# Side-chain preferences of a minibinder against an IraD/Gp25-like domain

The target was an IraD/Gp25-like domain-containing protein from Actinomycetota, possibly represented by a single domain.

Target sequence: MAKHGDFIGAGWSFPTSVTPAGTIRLITGSEEIDASIRMILSTIPGERVMRPEFGCRMWSLIFAPLTAGTLGQIEQYVREALDRWEPRIDVDRVIAVADQESAEVKIELDYRMRSTNDVRNLVFPFYTIPGEGGVA

Starting minibinder, of 66 residues: NEREEIKEELHETQVVHDEIYFEGARFMKKYAPKGFSKEQLKILREFKKVLTKLSERIDELKEMLQ

In silico complex, binder last:
Amino acid sequence: MAKHGDFIGAGWSFPTSVTPAGTIRLITGSEEIDASIRMILSTIPGERVMRPEFGCRMWSLIFAPLTAGTLGQIEQYVREALDRWEPRIDVDRVIAVADQESAEVKIELDYRMRSTNDVRNLVFPFYTIPGEGGVA
Amino acid sequence: NEREEIKEELHETQVVHDEIYFEGARFMKKYAPKGFSKEQLKILREFKKVLTKLSERIDELKEMLQ
């Protein structure tokens, strides 16, 4: 019986069995990669004592105005962070879409897993300082 | 000399700027998803004011070294 070790981060999952927690084990290297991406993007460089460069430089832009230039910088920093810290993916596209009213930036990410060539996407919320001109 | 003093001020100003950005980023990360209170918005805007002044000074010092 050599057919276990579906390599989805757990290493040794059964192909069709129910897990000890009662769930079907056919999920998910993609969930592990999703979590890794979210951890990288939510980490401010310097937060990790043992790895101070880990994280995403977009956090330096939290006080910048939401211009097309700032959105482009966010997209670049996200791509740089994932290229450096998540080697299991290829980043296909990063789009930062601003909601000026809420000061939320939705980071839309399309990526491929190198091992399977599966195409995936996720949306990561990022926030900047609310504009002062929004007060009437 | 003058040029060395400018380089020292630039370095020190950059360090302070980066420390304040780090604290502002931690503040944003903690509170932004839940929405800011009026007091938290005031704190956040003070971060921005200080960072703006430090950034302007950094730019001035870089110009002096050109």

The site consisted mainly of three target segments: S42–E47, W59–F63 and Y127–E132. Their loops presented the hydrophobic residues I44, I62, F63, I129 and P130, while E47 and E132 supplied negative charge. The binder's first helix reached all three segments, and its second helix lay against the latter two. All structures and outcomes were computational predictions, with nothing measured in the laboratory. Each mutant was made from the best design so far, and every change refers to the binder.

1. R26V replaced a first-helix arginine that only grazed target I44 and E47. The modelled interface improved, and the change was kept. Valine made only marginal contact with I44, so the contacts did not readily explain the gain.

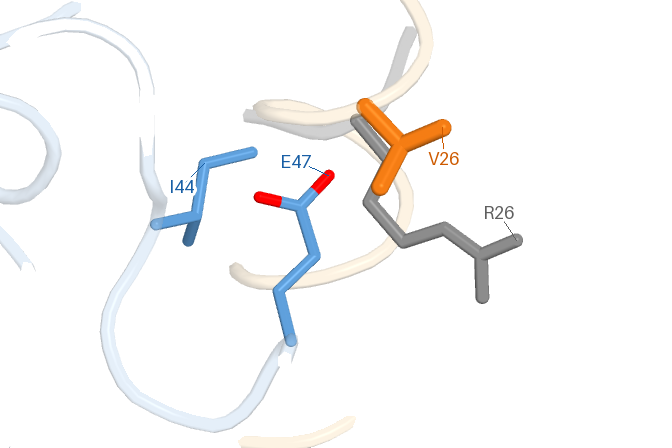
R26V near target I44 and E47, with the old side chain in gray, the new one in orange and target residues in blue. These views use one predicted model apiece and draw its polar contacts as dashes; only those that persist from model to model count as bonds in the text.

2. L41Y altered a second-helix leucine resting on target P130. The change was predicted to be severely damaging and was discarded. No reliable binding arrangement emerged, perhaps because tyrosine could not reproduce leucine's fit against the proline ring.

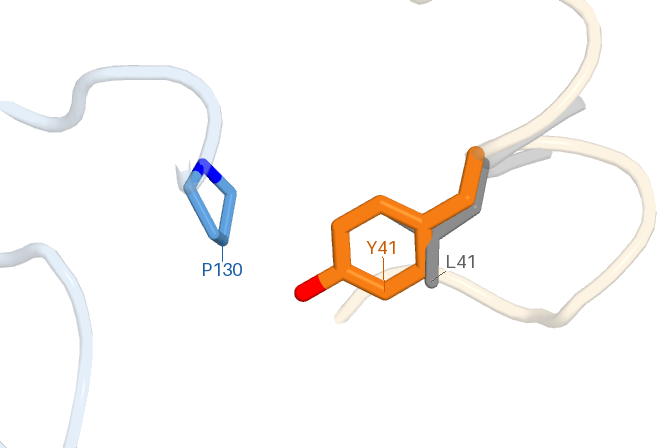
L41Y beside target P130.

3. R45S, F47M and L51P were combined in the second helix. R45 had formed a salt bridge with target E132 and hydrogen bonds to the backbone of P130 and G131, while F47 and L51 lay against target F63. The mutant was far inferior by the score and was dropped. Its placement was uncertain; proline may have disrupted the helix, although no change was tested alone.

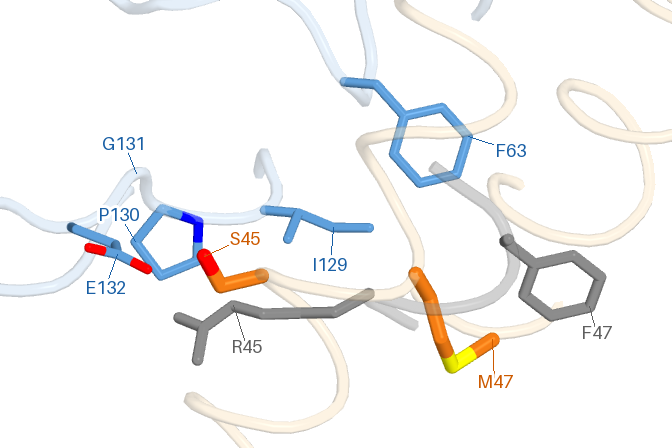
R45S and F47M with target F63 and I129–E132.

4. G24L added a side chain where the first helix had just brushed target I62 and F63. The modelled interface deteriorated sharply, so glycine stayed. Leucine reached target I62, F63 and I129, but binder L44 and F47 lost F63, and K29 lost target I44. The added bulk probably displaced its neighbours.

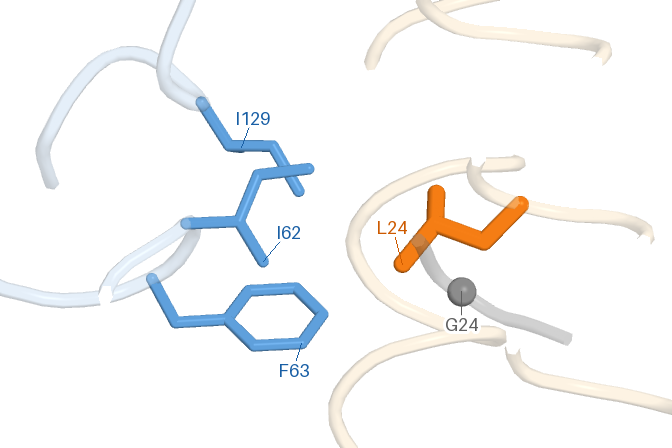
G24L among target I62, F63 and I129.

5. L41R substituted a charged residue for the leucine on target P130. It was predicted to weaken binding greatly and was rejected. As with tyrosine, the complex could not be modelled confidently, suggesting a preference for moderately sized, nonpolar side chains here.

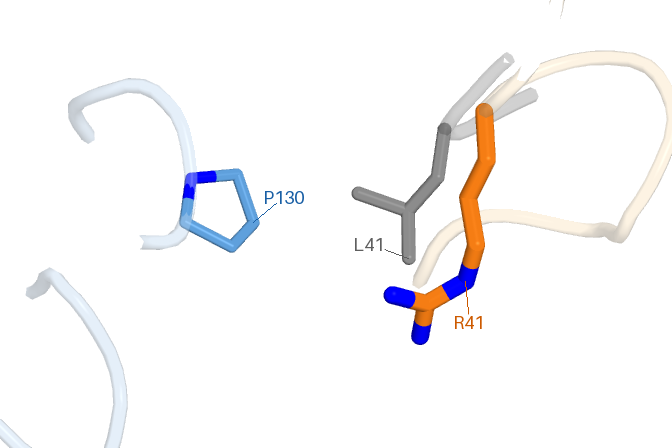
L41R beside target P130.

6. Y21L, K29R and F47Y spanned both helices. Y21 had touched target S60, I62 and F63, hydrogen-bonding to the S60 backbone, and F47 also met F63. K29 had lain against target I44 and W59, hydrogen-bonded to the S42 backbone and formed a salt bridge with E47. The combination was predicted to be advantageous and became the best design so far. R29 and Y47 preserved their predecessors' contacts, whereas L21 gave up I62 and the hydrogen bond. Binder A25 and V26 settled against target W59 and I44, respectively, suggesting closer seating that could not be credited to any single change.

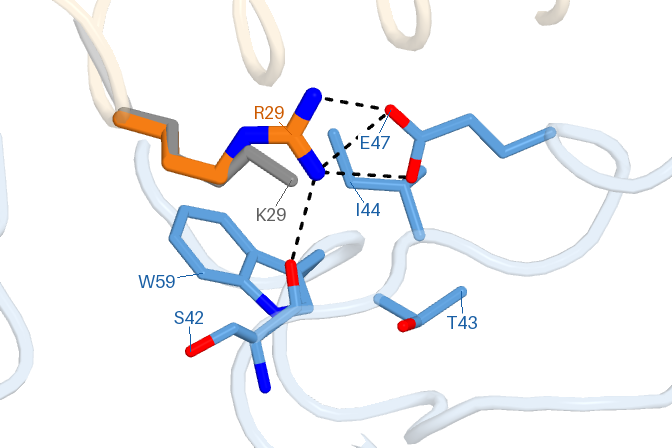
K29R with target S42, I44, E47 and W59.

7. A25F enlarged the first-helix alanine lying against target I44 and W59. The mutant was greatly inferior by the score and was set aside. No dependable complex was obtained, probably because the ring exceeded the space available to a methyl group.

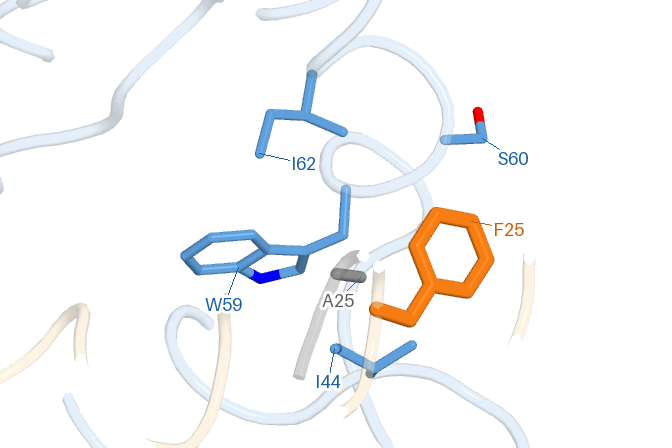
A25F near target I44, W59, S60 and I62.

8. R29Y and F36E replaced the arginine engaging target S42, I44, E47 and W59, and a loop phenylalanine on target P130. The pair was predicted to be highly damaging and was not kept. The binder's position became uncertain. Tyrosine cannot supply the salt bridge, although the charge introduced near P130 may also have mattered.

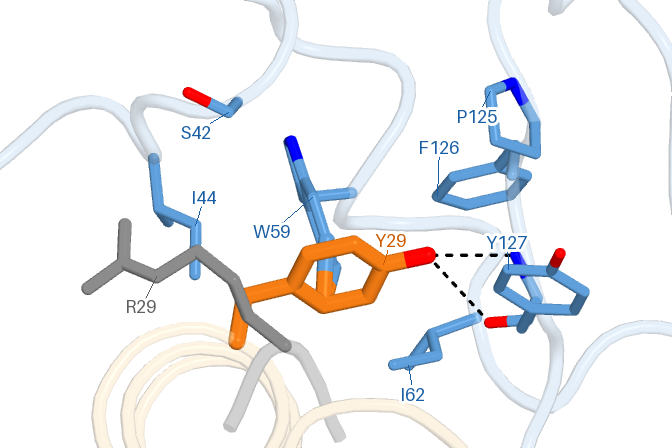
R29Y with target S42, I44, W59, I62 and Y127.

9. L21Q, R29K and P33G altered first-helix residues that touched, respectively, target S60 and F63, the S42, I44, E47 and W59 cluster, and Y127. The modelled interface deteriorated, and none was retained. Lysine preserved arginine's contacts, but Q21 lost F63 while gaining a hydrogen bond to the S60 backbone, and G33 scarcely reached Y127. Binder R45 also lost its bond to target G131. Reduced nonpolar packing was a plausible cause.

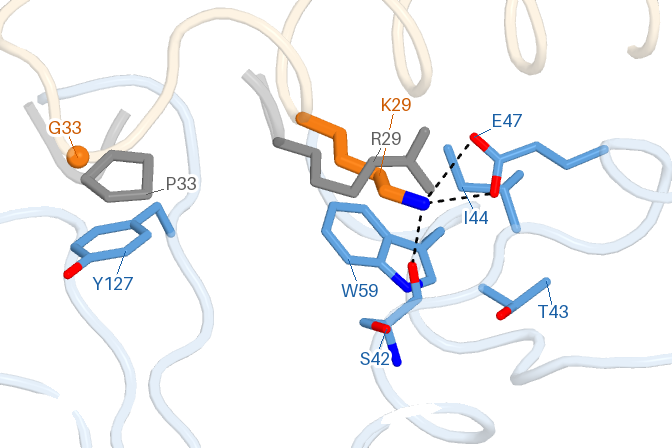
R29K and P33G with target S42, I44, E47, W59 and Y127.

10. Y47H exchanged the second-helix ring lying against target F63. Binding was predicted to weaken, so tyrosine remained. Histidine still touched F63, but its smaller, more polar ring was presumably a poorer partner for phenylalanine.

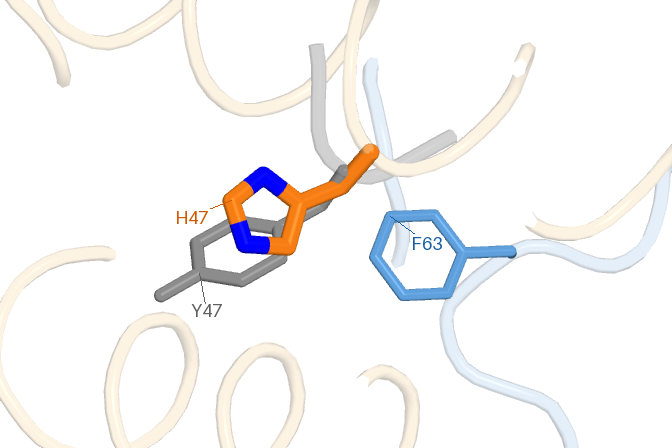
Y47H beside target F63.

11. F22I, A32L and L44Q were made together. F22 had covered target I44, G46 and E47, A32 had met target Y127, and L44 had touched target F63 and I129. The modelled interface deteriorated greatly, and the mutant was discarded. I22 lost E47 and Q44 lost F63. L32 kept Y127, but binder M28 and P33 lost it, suggesting crowding there, although the three effects could not be separated.

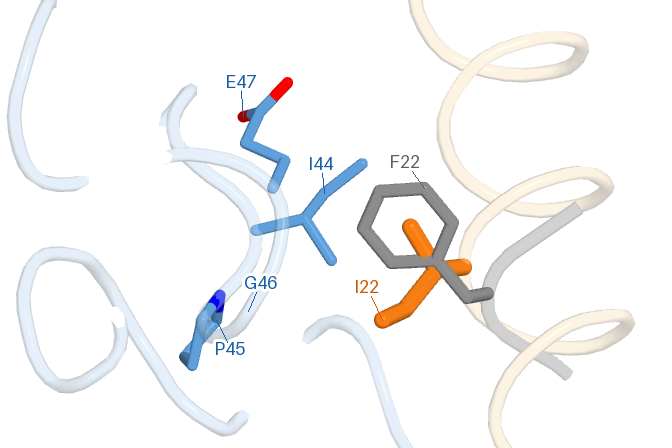
F22I against target I44–E47.

12. V26I slightly lengthened the side chain on target I44. The change was predicted to be tolerated, without clear benefit, and valine stayed. Isoleucine held the same contact, so the extra carbon apparently added little.

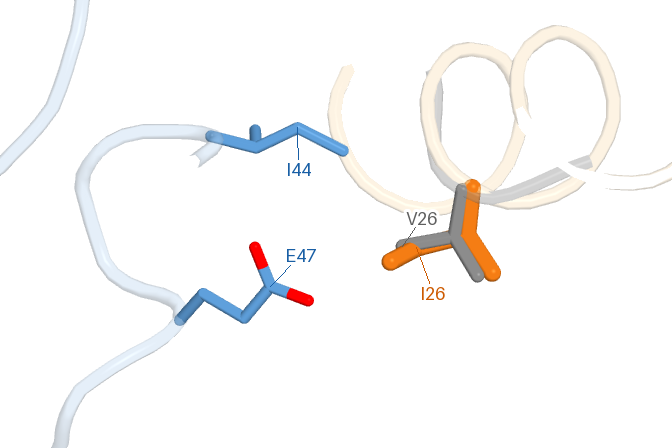
V26I near target I44 and E47.

13. F22N, A25R and P33L replaced the ring on target I44, G46 and E47, the alanine on target I44 and W59, and the proline on target Y127. Predicted binding weakened drastically, and all three were dropped. The binder could not be placed reliably. Crowding at position 25 would be consistent with A25F, but the other changes may have contributed.

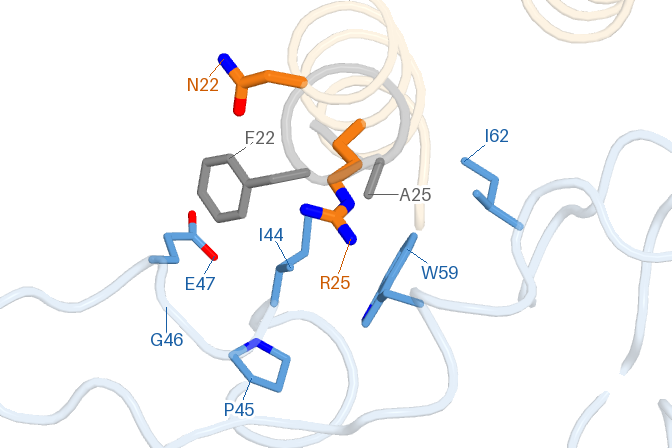
A25R and F22N with target I44–E47, W59 and I62.

14. A25I, R29I and R45W altered that same alanine, the arginine bonded to target S42 and E47, and the arginine bonded to the target backbone at P130 and G131. By the score this mutant was far inferior, and it was rejected. No trustworthy arrangement resulted; bulk at position 25 and loss of charge at 29 were both possible causes.

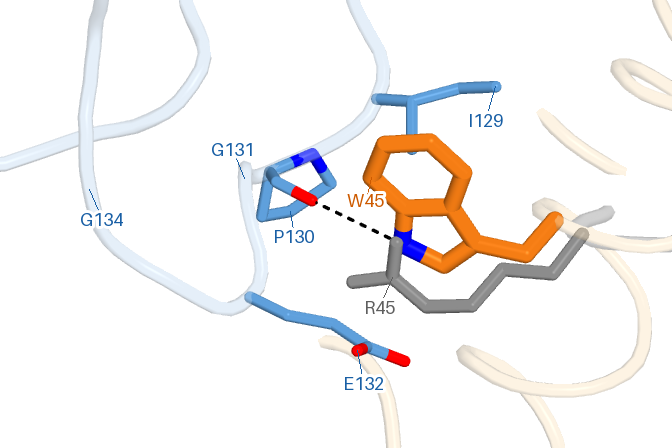
R45W near target I129–E132 and G134.

15. F22Y added a hydroxyl to the ring covering target I44, G46 and E47. The change was predicted to be damaging and was not adopted. Tyrosine lost G46, and binder V26 no longer rested on I44. Accommodating the polar group may have shifted the ring along this loop.

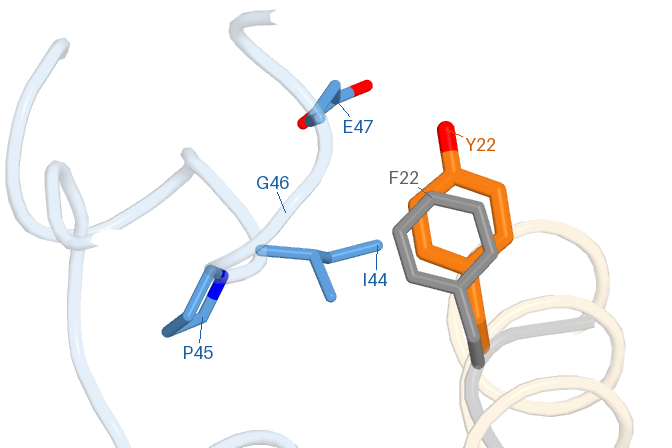
F22Y against target I44–E47.

16. V26M and F36I changed the residues on target I44 and P130, respectively. The modelled interface was about equal in quality, and the best design so far stood. Methionine maintained the I44 contact, I36 had no consistent partner, and binder M28 lost target I62. The loop's contact with P130 therefore seemed dispensable, unless methionine compensated.

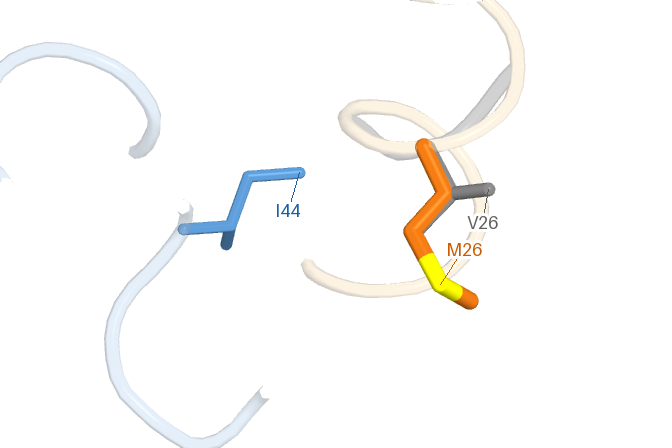
V26M beside target I44.

17. L44A and Y47F shortened the leucine touching target F63 and I129 and restored the original ring on F63. The modelled interface improved greatly, and both changes were carried forward. A44 kept only I129 and F47 stayed on F63, while binder M28 gained F63 and lost target Y127. The smaller residue may have let the helices settle around F63, but its effect was not separated from removal of the hydroxyl.

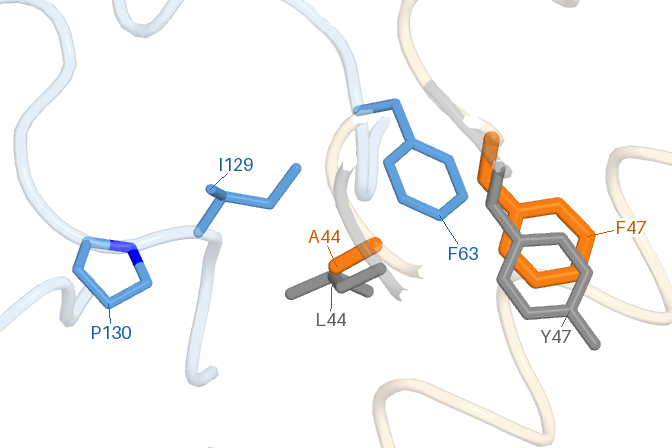
L44A and Y47F with target F63, I129 and P130.

18. R29F replaced the arginine that engaged the target's S42 backbone, E47 and W59. It was predicted to weaken binding severely, so arginine remained. Phenylalanine kept only W59, implying that nonpolar contact could not replace the hydrogen bond and salt bridge.

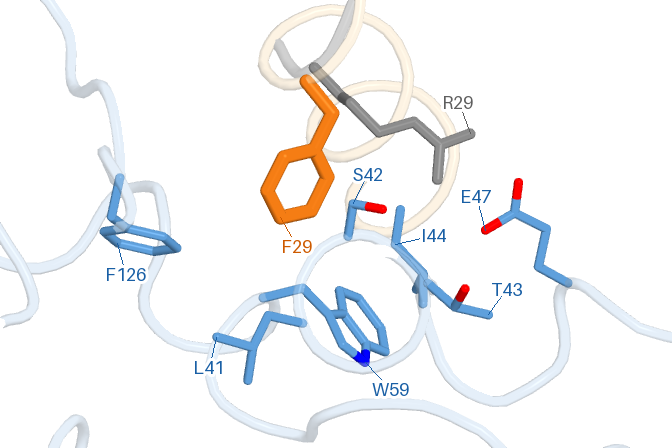
R29F with target S42, I44, E47 and W59.

Mutant 17 was the best design overall. It differed from the start by Y21L, R26V, K29R and L44A, and its confidently modelled interface was far superior by the score.

Final sequence: NEREEIKEELHETQVVHDEILFEGAVFMRKYAPKGFSKEQLKIAREFKKVLTKLSERIDELKEMLQ

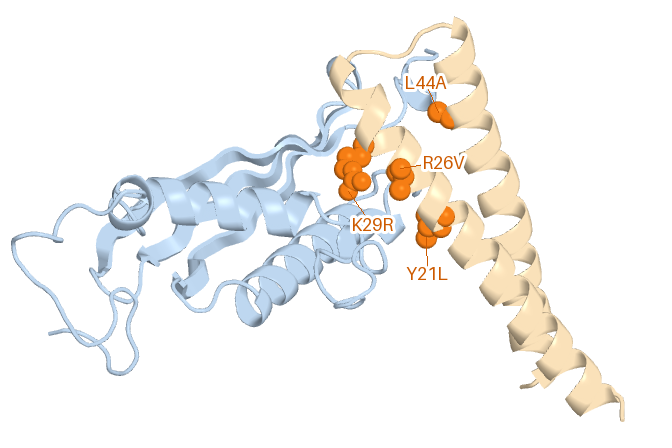
The final complex, with the target in pale blue, the binder in pale orange and side chains differing from the start as orange spheres.

The predictions favored a largely nonpolar binder face with a positively charged anchor. Binder L21, M28, F47, K48 and L51 surrounded target F63, while F22, A25 and V26 covered target I44. Binder A32 and P33 met target Y127, A44 met target I129, and L41 met target P130. The anchor was position 29, where either arginine or lysine could reach both the target's S42 backbone and E47.

The preferred side chains were small at binder positions 24 and 25, phenylalanine at 22, leucine at 41, and alanine at 44 when paired with phenylalanine at 47. Position 26 accepted valine, isoleucine or, alongside another change, methionine. The predictions argued against bulk at 24 or 25, an uncharged residue at 29, tyrosine at 22, tyrosine or arginine at 41, and histidine at 47.